Designing a nanobody against a DUF4936 domain-containing protein

The target is a DUF4936 domain-containing protein from Burkholderiales.

Target sequence, possibly one domain of the protein: MQMSQQWFIYYRIRAEDQAEVIQAVRAFQSALCERWPGLMAQVLRRADRQSELLTLMETYEFEPDRVADDPAWSAGGLPRDIEHAALTLAPWLQSARHTEEFVPCV

Starting nanobody, numbered sequentially along the chain: QVQLQESGGGLVQPGGSLRLSCAASGSIFSLKAMGWYRQAPGKQREPVAISISEDFMVYAEPVKGRFTISRDNAQNKVYLQMNSLKPEDTAVYYCWLADLSSLAGSWGQGTQVTVSS

Modelled complex:
């Protein structure tokens, strides 16, 4: 039975900073995926074109086998690396980073 | 409070190298992100190379393979080795340090790097 752990992290930025923020997020997501082999990561933008503020969402997903092999995937290690990497976004953030954890429906 | 002092900027020809240094006065480096941003005339400040931890570094795509960030926690310093410099690397380079308790982080005063013939 496959049970993926998925994290969604969303926050607001100014629309004028979009290109630079997306480039920064992709850079640290690429580095995270290299450090945590098997990590899947994306950055998405909410389809909302009527605001000076945009909502970005980072997504992180990995196979449940990773937790069984190394609990750092779900506690301490990977979450800490994500939050530390995200410090690079501080100059652009217009809101807190909101984290939601989801699992597949059975 | 953390104070940051950069050094090592200057004028260099294309293809040359520079090594930037940043001394931090403060307590513990091991749990803090630190690194370098740059700002070219007319552009927004952008990340260049960030040391997330001693063994986890993130580089901006235009500098990958040319720039190397390193830390000396015993001396509270961070370094940026810049090789194969190009005119588009011309900017003011800022040392930056952030921890989980400070959302804005701390900035150095900046050091000018100019790559020109």
């Amino acid at each position: 039975m496959q049970m993926s752990q998925q994290w969604f992290i969303y926050y607001r930025i100014r629309a004028e900073d979009q290109a630079e923020v997306i480039q920064a997020v992709r850079a640290f997501q690429s580095a995270l995926c290299e450090r945590w082999p098997g990590l899947m990561a994306q950055v998405l933008r909410r389809a909302d074109r009527q605001s000076e503020l945009l909502t970005l969402m980072e997504t992180y997903e990995f196979e449940p086998d990773r937790v069984a092999d190394d609990p750092a995937w779900s506690a301490g290690g990977l979450p800490r690396d994500i939050e530390h990497a995200a410090l690079t976004l501080a100059p652009w953030l217009q809101s807190a980073r909101h984290t939601e954890e989801f699992v597949p429906c059975v | 409070q953390v104070q940051l002092q950069e050094s090592g900027g200057g004028l260099v020809q294309p293809g040359g190298s520079l090594r930037l240094s940043c001394a931090a006065s403060g307590s513990i480096f091991s749990l803090k992100a630190m690194g370098w941003y740059r700002q070219a005339p007319g552009k927004q400040r952008e990340p260049v190379a960030i040391s997330i931890s001693e063994d986890f570094m993130v580089y901006a795509e235009p500098v990958k393979g040319r720039f190397t960030i390193s830390r000396d926690n015993a001396q509270n310093k961070v370094y940026l080795q810049m090789n194969s410099l190009k005119p588009e690397d011309t900017a003011v380079y800022y040392c930056w340090l952030a921890d989980l308790s400070s959302l804005a982080g701390s900035w150095g005063q900046g050091t000018q790097v100019t790559v020109s013939s």

All structures and effects on binding here are computed rather than measured, and may be mistaken.

1. What does isoleucine in place of Phe56, in the binder's CDR2 loop, do to the starting design? Result: Predicted affinity holds about level. Phe56 rests against the target's Ala31, Leu32, Arg35 and Asp81, and the smaller isoleucine keeps all but Leu32. Elsewhere, binder Ile52 gains a backbone hydrogen bond to target His84, while two other hydrogen bonds and a contact with target Pro91 disappear. Isoleucine seems an adequate hydrophobic stand-in, but the starting design remains the incumbent, the best so far.

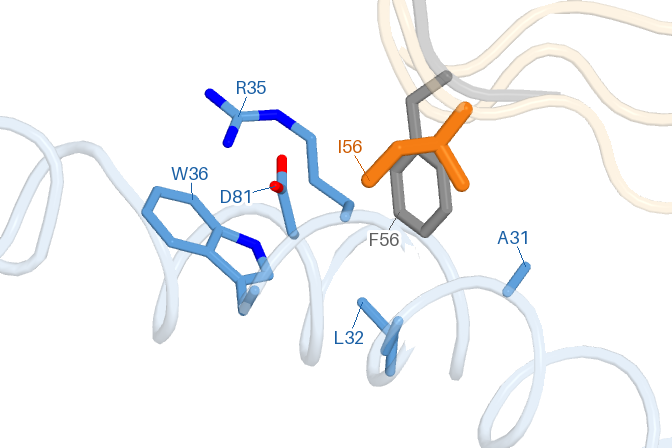
Isoleucine (orange) in place of binder Phe56 (gray), with target Ala31, Leu32, Arg35, Trp36 and Asp81 in blue. Throughout, dashed lines are the polar contacts of just the one model drawn; the description keeps to bonds found in a majority of the models.

2. How does the binder fare with asparagine in place of Lys32 in CDR1 and leucine in place of Phe56? Result: Predicted affinity falls, and the incumbent stays. Lys32 has no consistent target contact, whereas Phe56 covers the target patch around Leu32, so losing the ring is a plausible cause. However, the variant cannot be placed reliably on the target, and neither substitution can be singled out.

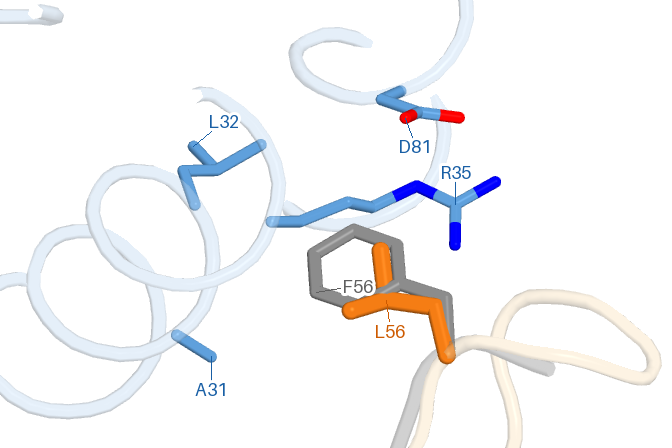
Leucine in place of binder Phe56, laid onto the earlier design's pose beside target Ala31, Leu32, Arg35 and Asp81.

3. What follows from valine in place of Ala98, in the binder's CDR3? Result: Predicted affinity rises, making this variant the incumbent. Alanine and valine both only graze target Leu87, so the local contact does not explain the gain. The binder shifts: its Lys32 meets target Leu87 and its Lys64 forms a salt bridge with target Glu34, while contacts with target Asp17, Trp92 and His84 drop away. The benefit may come from this reseating.

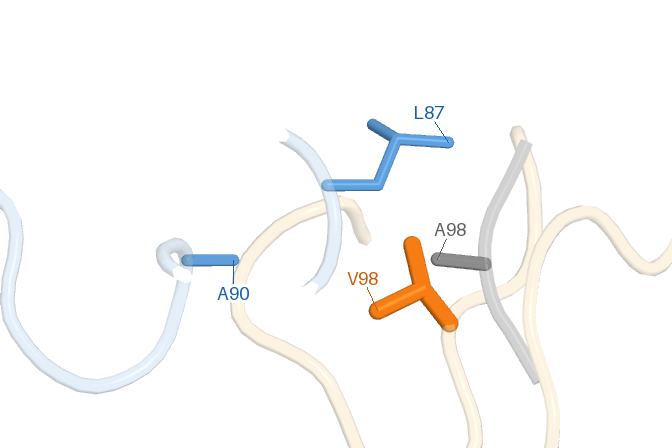
Valine in place of binder Ala98, near target Leu87 and Ala90.

4. What if the binder's CDR2 takes glutamate in place of Asp55 and tyrosine in place of Phe56? Result: Predicted affinity falls sharply, and neither is kept. In the incumbent, Asp55 holds target Arg35 through a salt bridge and a backbone hydrogen bond, beside the patch that Phe56 covers. The variant has no dependable pose. A longer acid or an added hydroxyl might crowd this site, but that is conjecture.

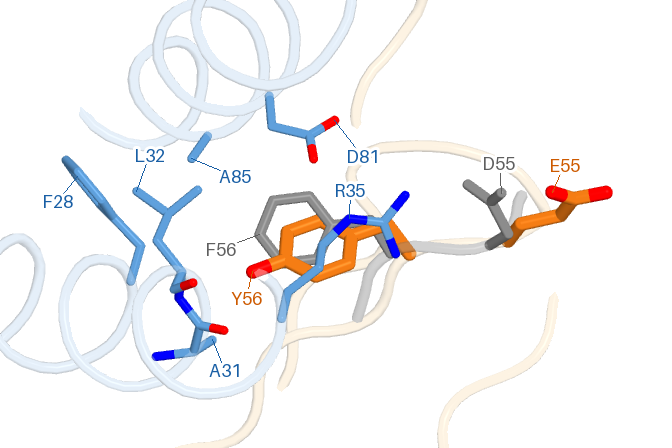
Glutamate and tyrosine in place of binder Asp55 and Phe56, laid onto the earlier design's pose near target Ala31, Leu32, Arg35 and Asp81.

5. How does the binder respond to tyrosine in place of Lys32 and asparagine in place of Gly105 in CDR3? Result: Predicted affinity rises, and both join the incumbent. Position 32 gives up its contact with target Leu87, and position 105 has no steady partner before or after. Elsewhere, binder Val98 now presses on Leu87, Gln44 regains its hydrogen bond to target Asp17, and Pro47 returns to target Trp92. The effect appears indirect and cannot be assigned to either substitution.

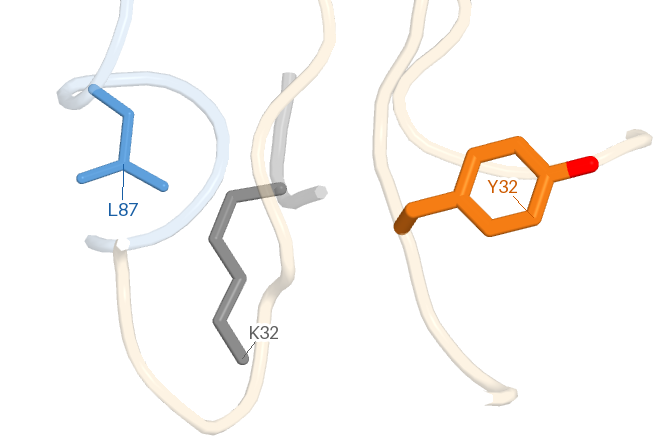
Tyrosine in place of binder Lys32, with target Leu87.

6. What comes of isoleucine in place of Val58 in the binder's CDR2, with tryptophan in place of Leu103 in CDR3? Result: Predicted affinity falls, so the incumbent stands. Isoleucine keeps valine's contacts with target Ala27 and Phe28 and also reaches Ala85. Tryptophan lies against target Leu87, as leucine does. These contacts do not account for the decline or show which substitution causes it.

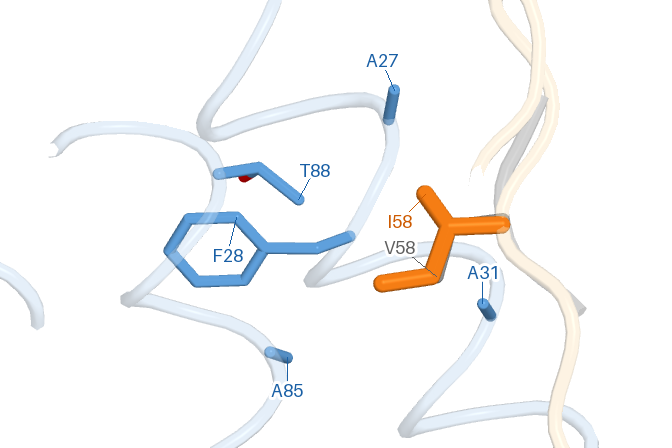
Isoleucine in place of binder Val58, among target Ala27, Phe28, Ala31, Ala85 and Thr88.

7. What happens with threonine in place of binder Asp55 and leucine in place of Val58? Result: The pair is dropped, because predicted affinity falls. Threonine retains the backbone hydrogen bond to target Arg35 but, being uncharged, loses the salt bridge. Leucine keeps target Phe28 and trades Ala27 for Ala85. The missing charge is a likely cost, although the altered shape at position 58 may also matter.

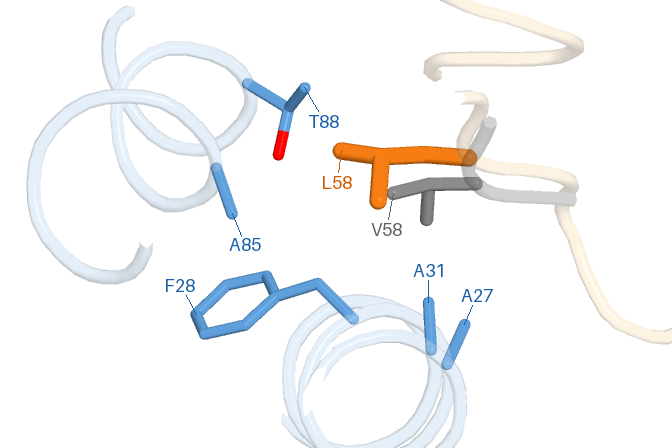
Leucine in place of binder Val58, among target Ala27, Phe28, Ala31, Ala85 and Thr88.

8. How does isoleucine in place of binder Val58 fare alongside tyrosine in place of Leu100 in CDR3? Result: Predicted affinity rises, and both are carried forward. Ile58 again adds target Ala85 to Ala27 and Phe28. Where Leu100 meets only target His84, the broad tyrosine ring spans His84 and Leu87. Either extension could help. Since Ile58 also appears in round 6, the different outcomes probably reflect its partner substitutions.

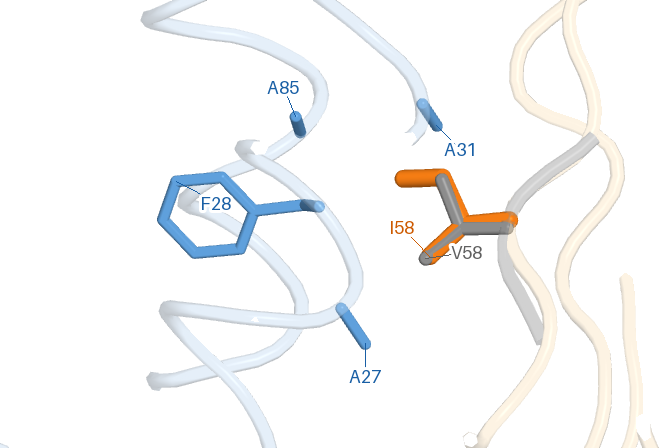
Isoleucine in place of binder Val58, facing target Ala27, Phe28, Ala31 and Ala85.

9. What is the effect of threonine in place of Ser102 and tryptophan in place of Leu103, both in the binder's CDR3? Result: Predicted affinity falls, leaving the incumbent unchanged. Neither residue at position 102 engages the target steadily. Leu103 touches only target Leu87, while tryptophan spreads over Glu83, His84 and Leu87. Reaching more residues evidently does not guarantee a better fit, and the contacts leave the loss unexplained.

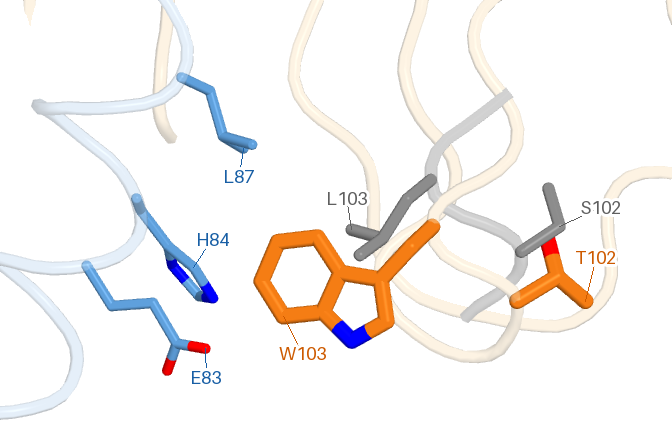
Threonine and tryptophan in place of binder Ser102 and Leu103, with target Glu83, His84 and Leu87.

10. What if the binder carries glutamate in place of Asp55 and arginine in place of Tyr100? Result: Predicted affinity falls steeply, and both are discarded. Glutamate keeps the backbone hydrogen bond to target Arg35 but loses the salt bridge despite its negative charge, suggesting that side-chain length matters. Arginine contacts and hydrogen-bonds to target His84, yet neither it nor binder Leu103 now meets target Leu87. Both sites may contribute to the loss.

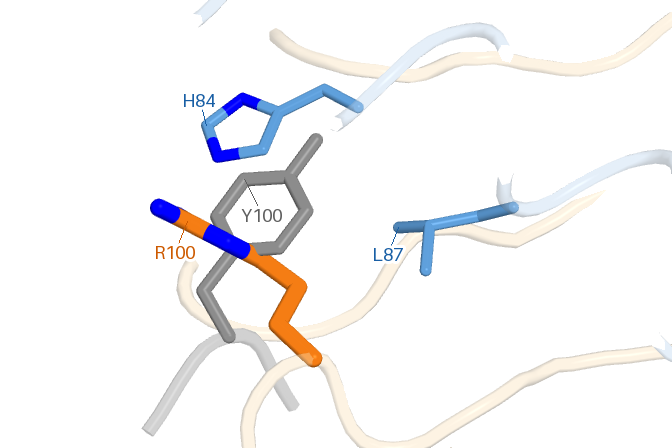
Arginine in place of binder Tyr100, beside target His84 and Leu87.

11. What does tryptophan in place of binder Leu103 do by itself? Result: Predicted affinity falls, and leucine stays. Both side chains lie against target Leu87, and binder Tyr37 even gains a contact with target Pro91, so no lost contact explains the outcome. The bulky ring may simply be harder to accommodate. Isolated here, tryptophan becomes a likely contributor to the declines in rounds 6 and 9.

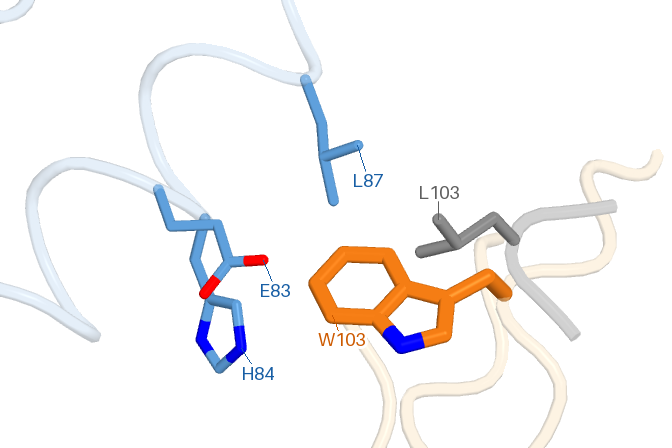
Tryptophan in place of binder Leu103, near target Glu83, His84 and Leu87.

12. How does the binder fare with serine in place of Leu31 in CDR1 and threonine in place of Ser102? Result: This variant becomes the incumbent as predicted affinity rises. Neither position has a lasting target contact before or after, and the only addition is binder Pro47 against target Ala24. The substitutions might adjust how the loops sit, but the contacts establish neither the mechanism nor which one matters.

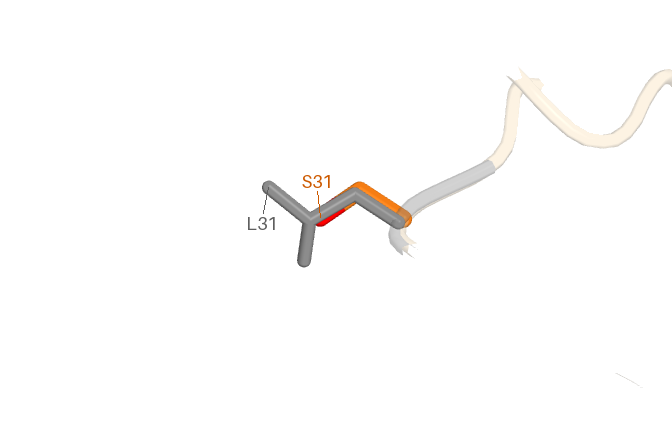
Serine in place of binder Leu31, with no target residue close enough to be drawn.

13. What follows from leucine in place of binder Phe56 and histidine in place of Tyr100? Result: Predicted affinity falls a long way, and the incumbent is retained. Leucine keeps target Ala31 and Asp81 but loses Leu32 and Arg35. Histidine keeps target His84 but loses Leu87, which also parts from binder Leu103. The smaller side chains thin the packing at two sites together, which probably explains the size of the drop.

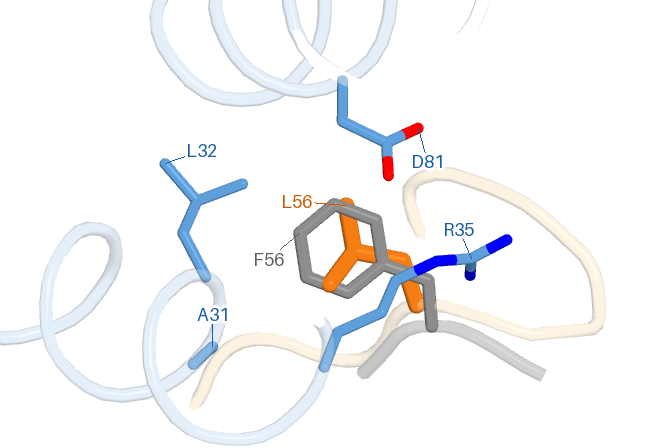
Leucine in place of binder Phe56, with target Ala31, Leu32, Arg35 and Asp81.

14. With Ser31 and Thr102 now in the binder, what does tryptophan in place of Leu103 do? Result: Again predicted affinity falls, and Leu103 remains. Tryptophan adds target Glu83 and His84 to Leu87, and the binder's framework gains contacts with target Pro91 and Trp92. Meanwhile binder Pro47 leaves target Ala24, and binder Trp96 leaves target Thr88. Such scattered changes suggest that accommodating the large ring costs more than its contacts return.

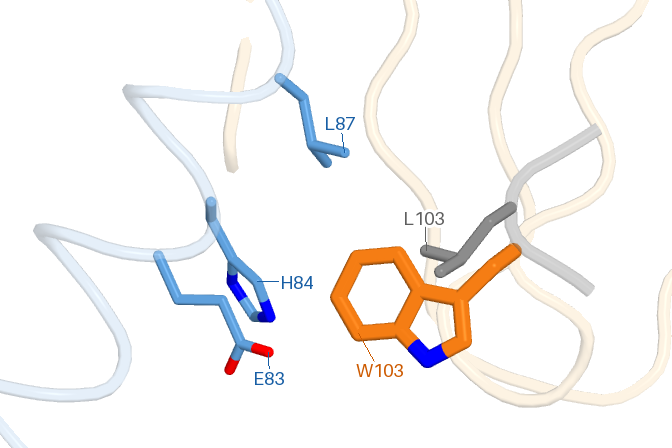
Tryptophan in place of binder Leu103, alongside target Glu83, His84 and Leu87.

15. What happens with arginine in place of binder Phe56 and methionine in place of Tyr100? Result: Predicted affinity falls heavily, so neither is adopted. The incumbent's two rings cover the target patches around Leu32 and around His84 and Leu87. Flexible chains, one of them charged, may cover these poorly, but the variant's placement is too uncertain to reveal its contacts.

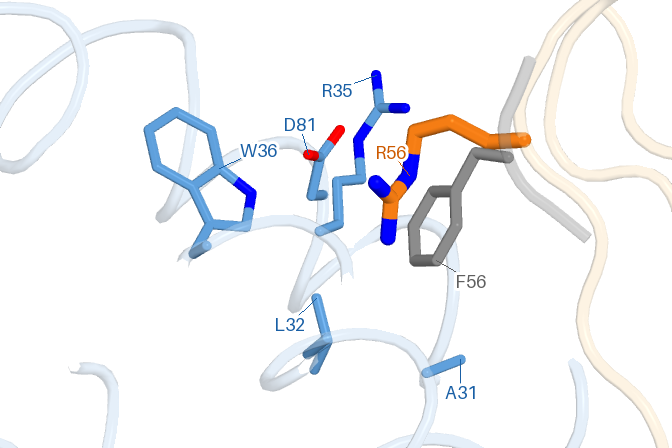
Arginine in place of binder Phe56, laid onto the earlier design's pose near target Ala31, Leu32, Arg35, Trp36 and Asp81.

16. What comes of leucine in place of binder Phe56 together with arginine in place of Tyr100? Result: Predicted affinity falls far below that of the incumbent, which stays. Leucine retains only target Asp81, losing Ala31, Leu32 and Arg35. Arginine still reaches target His84 and Leu87 and adds a hydrogen bond to His84, but binder Leu103 loses Leu87. The new bond apparently cannot offset the lost packing, though the two substitutions' effects cannot be separated.

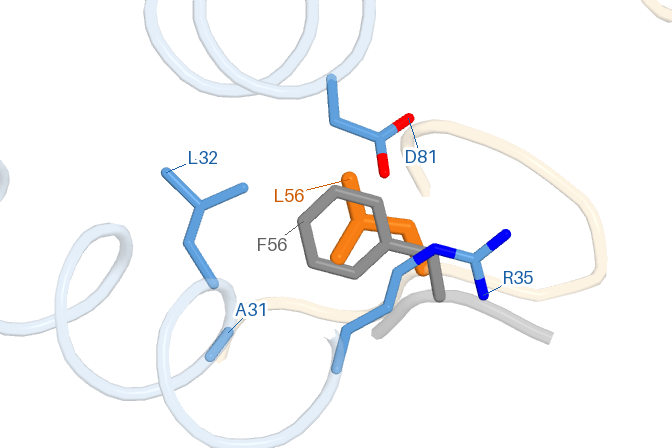
Leucine in place of binder Phe56, shown with target Ala31, Leu32, Arg35 and Asp81.

The best design overall is the incumbent from round 12, with a confidently modelled interface and predicted affinity far above that of the start. It carries Ser31, Tyr32, Ile58, Val98, Tyr100, Thr102 and Asn105.

Final sequence: QVQLQESGGGLVQPGGSLRLSCAASGSIFSSYAMGWYRQAPGKQREPVAISISEDFMIYAEPVKGRFTISRDNAQNKVYLQMNSLKPEDTAVYYCWLVDYSTLANSWGQGTQVTVSS

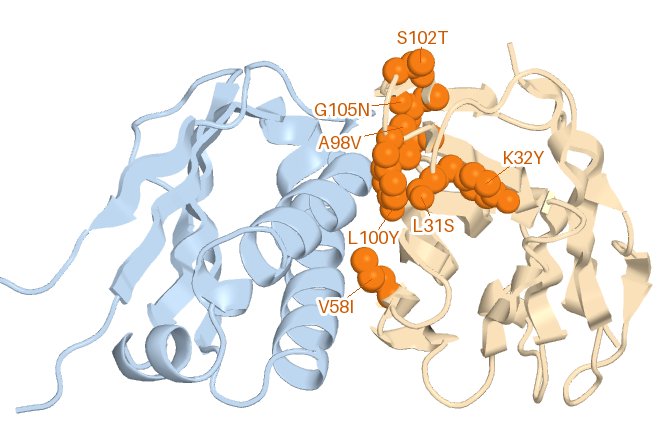
The final complex, with the target pale blue, the binder pale orange and the side chains that differ from the start as orange spheres.

Against this largely helical site, the predictions favor well-fitted hydrophobic side chains supported by a few polar links. In CDR2, they favor aspartate at position 55 for its salt bridge to target Arg35, and phenylalanine at 56 against target Ala31, Leu32, Arg35 and Asp81, although isoleucine does about as well there in the starting design. Isoleucine at 58 spans target Ala27, Phe28 and Ala85. In CDR3, Trp96, Val98, Tyr100 and Leu103 gather around target Leu87, with the tyrosine also covering target His84. Of the retained substitutions, only Val98 shows its benefit alone.

The remaining contacts come from binder positions that are never varied. Ile50 and Ile52 rest on target Thr88 and His84, Pro47 on target Ala24 and Trp92, and Trp107 on target Pro91. Tyr37 hydrogen-bonds to the backbone of target Thr88 and Gln44 to target Asp17, while Lys64 engages target Ser30 and Glu34.

The predictions most clearly disfavor tryptophan at binder position 103. On the evidence of paired substitutions only, they also disfavor glutamate or threonine at 55, leucine, tyrosine or arginine at 56, leucine at 58, and arginine, histidine or methionine at 100. They leave room for indirect gains at loop positions such as 31, 32, 102 and 105, which make no steady contact with the target in the final design.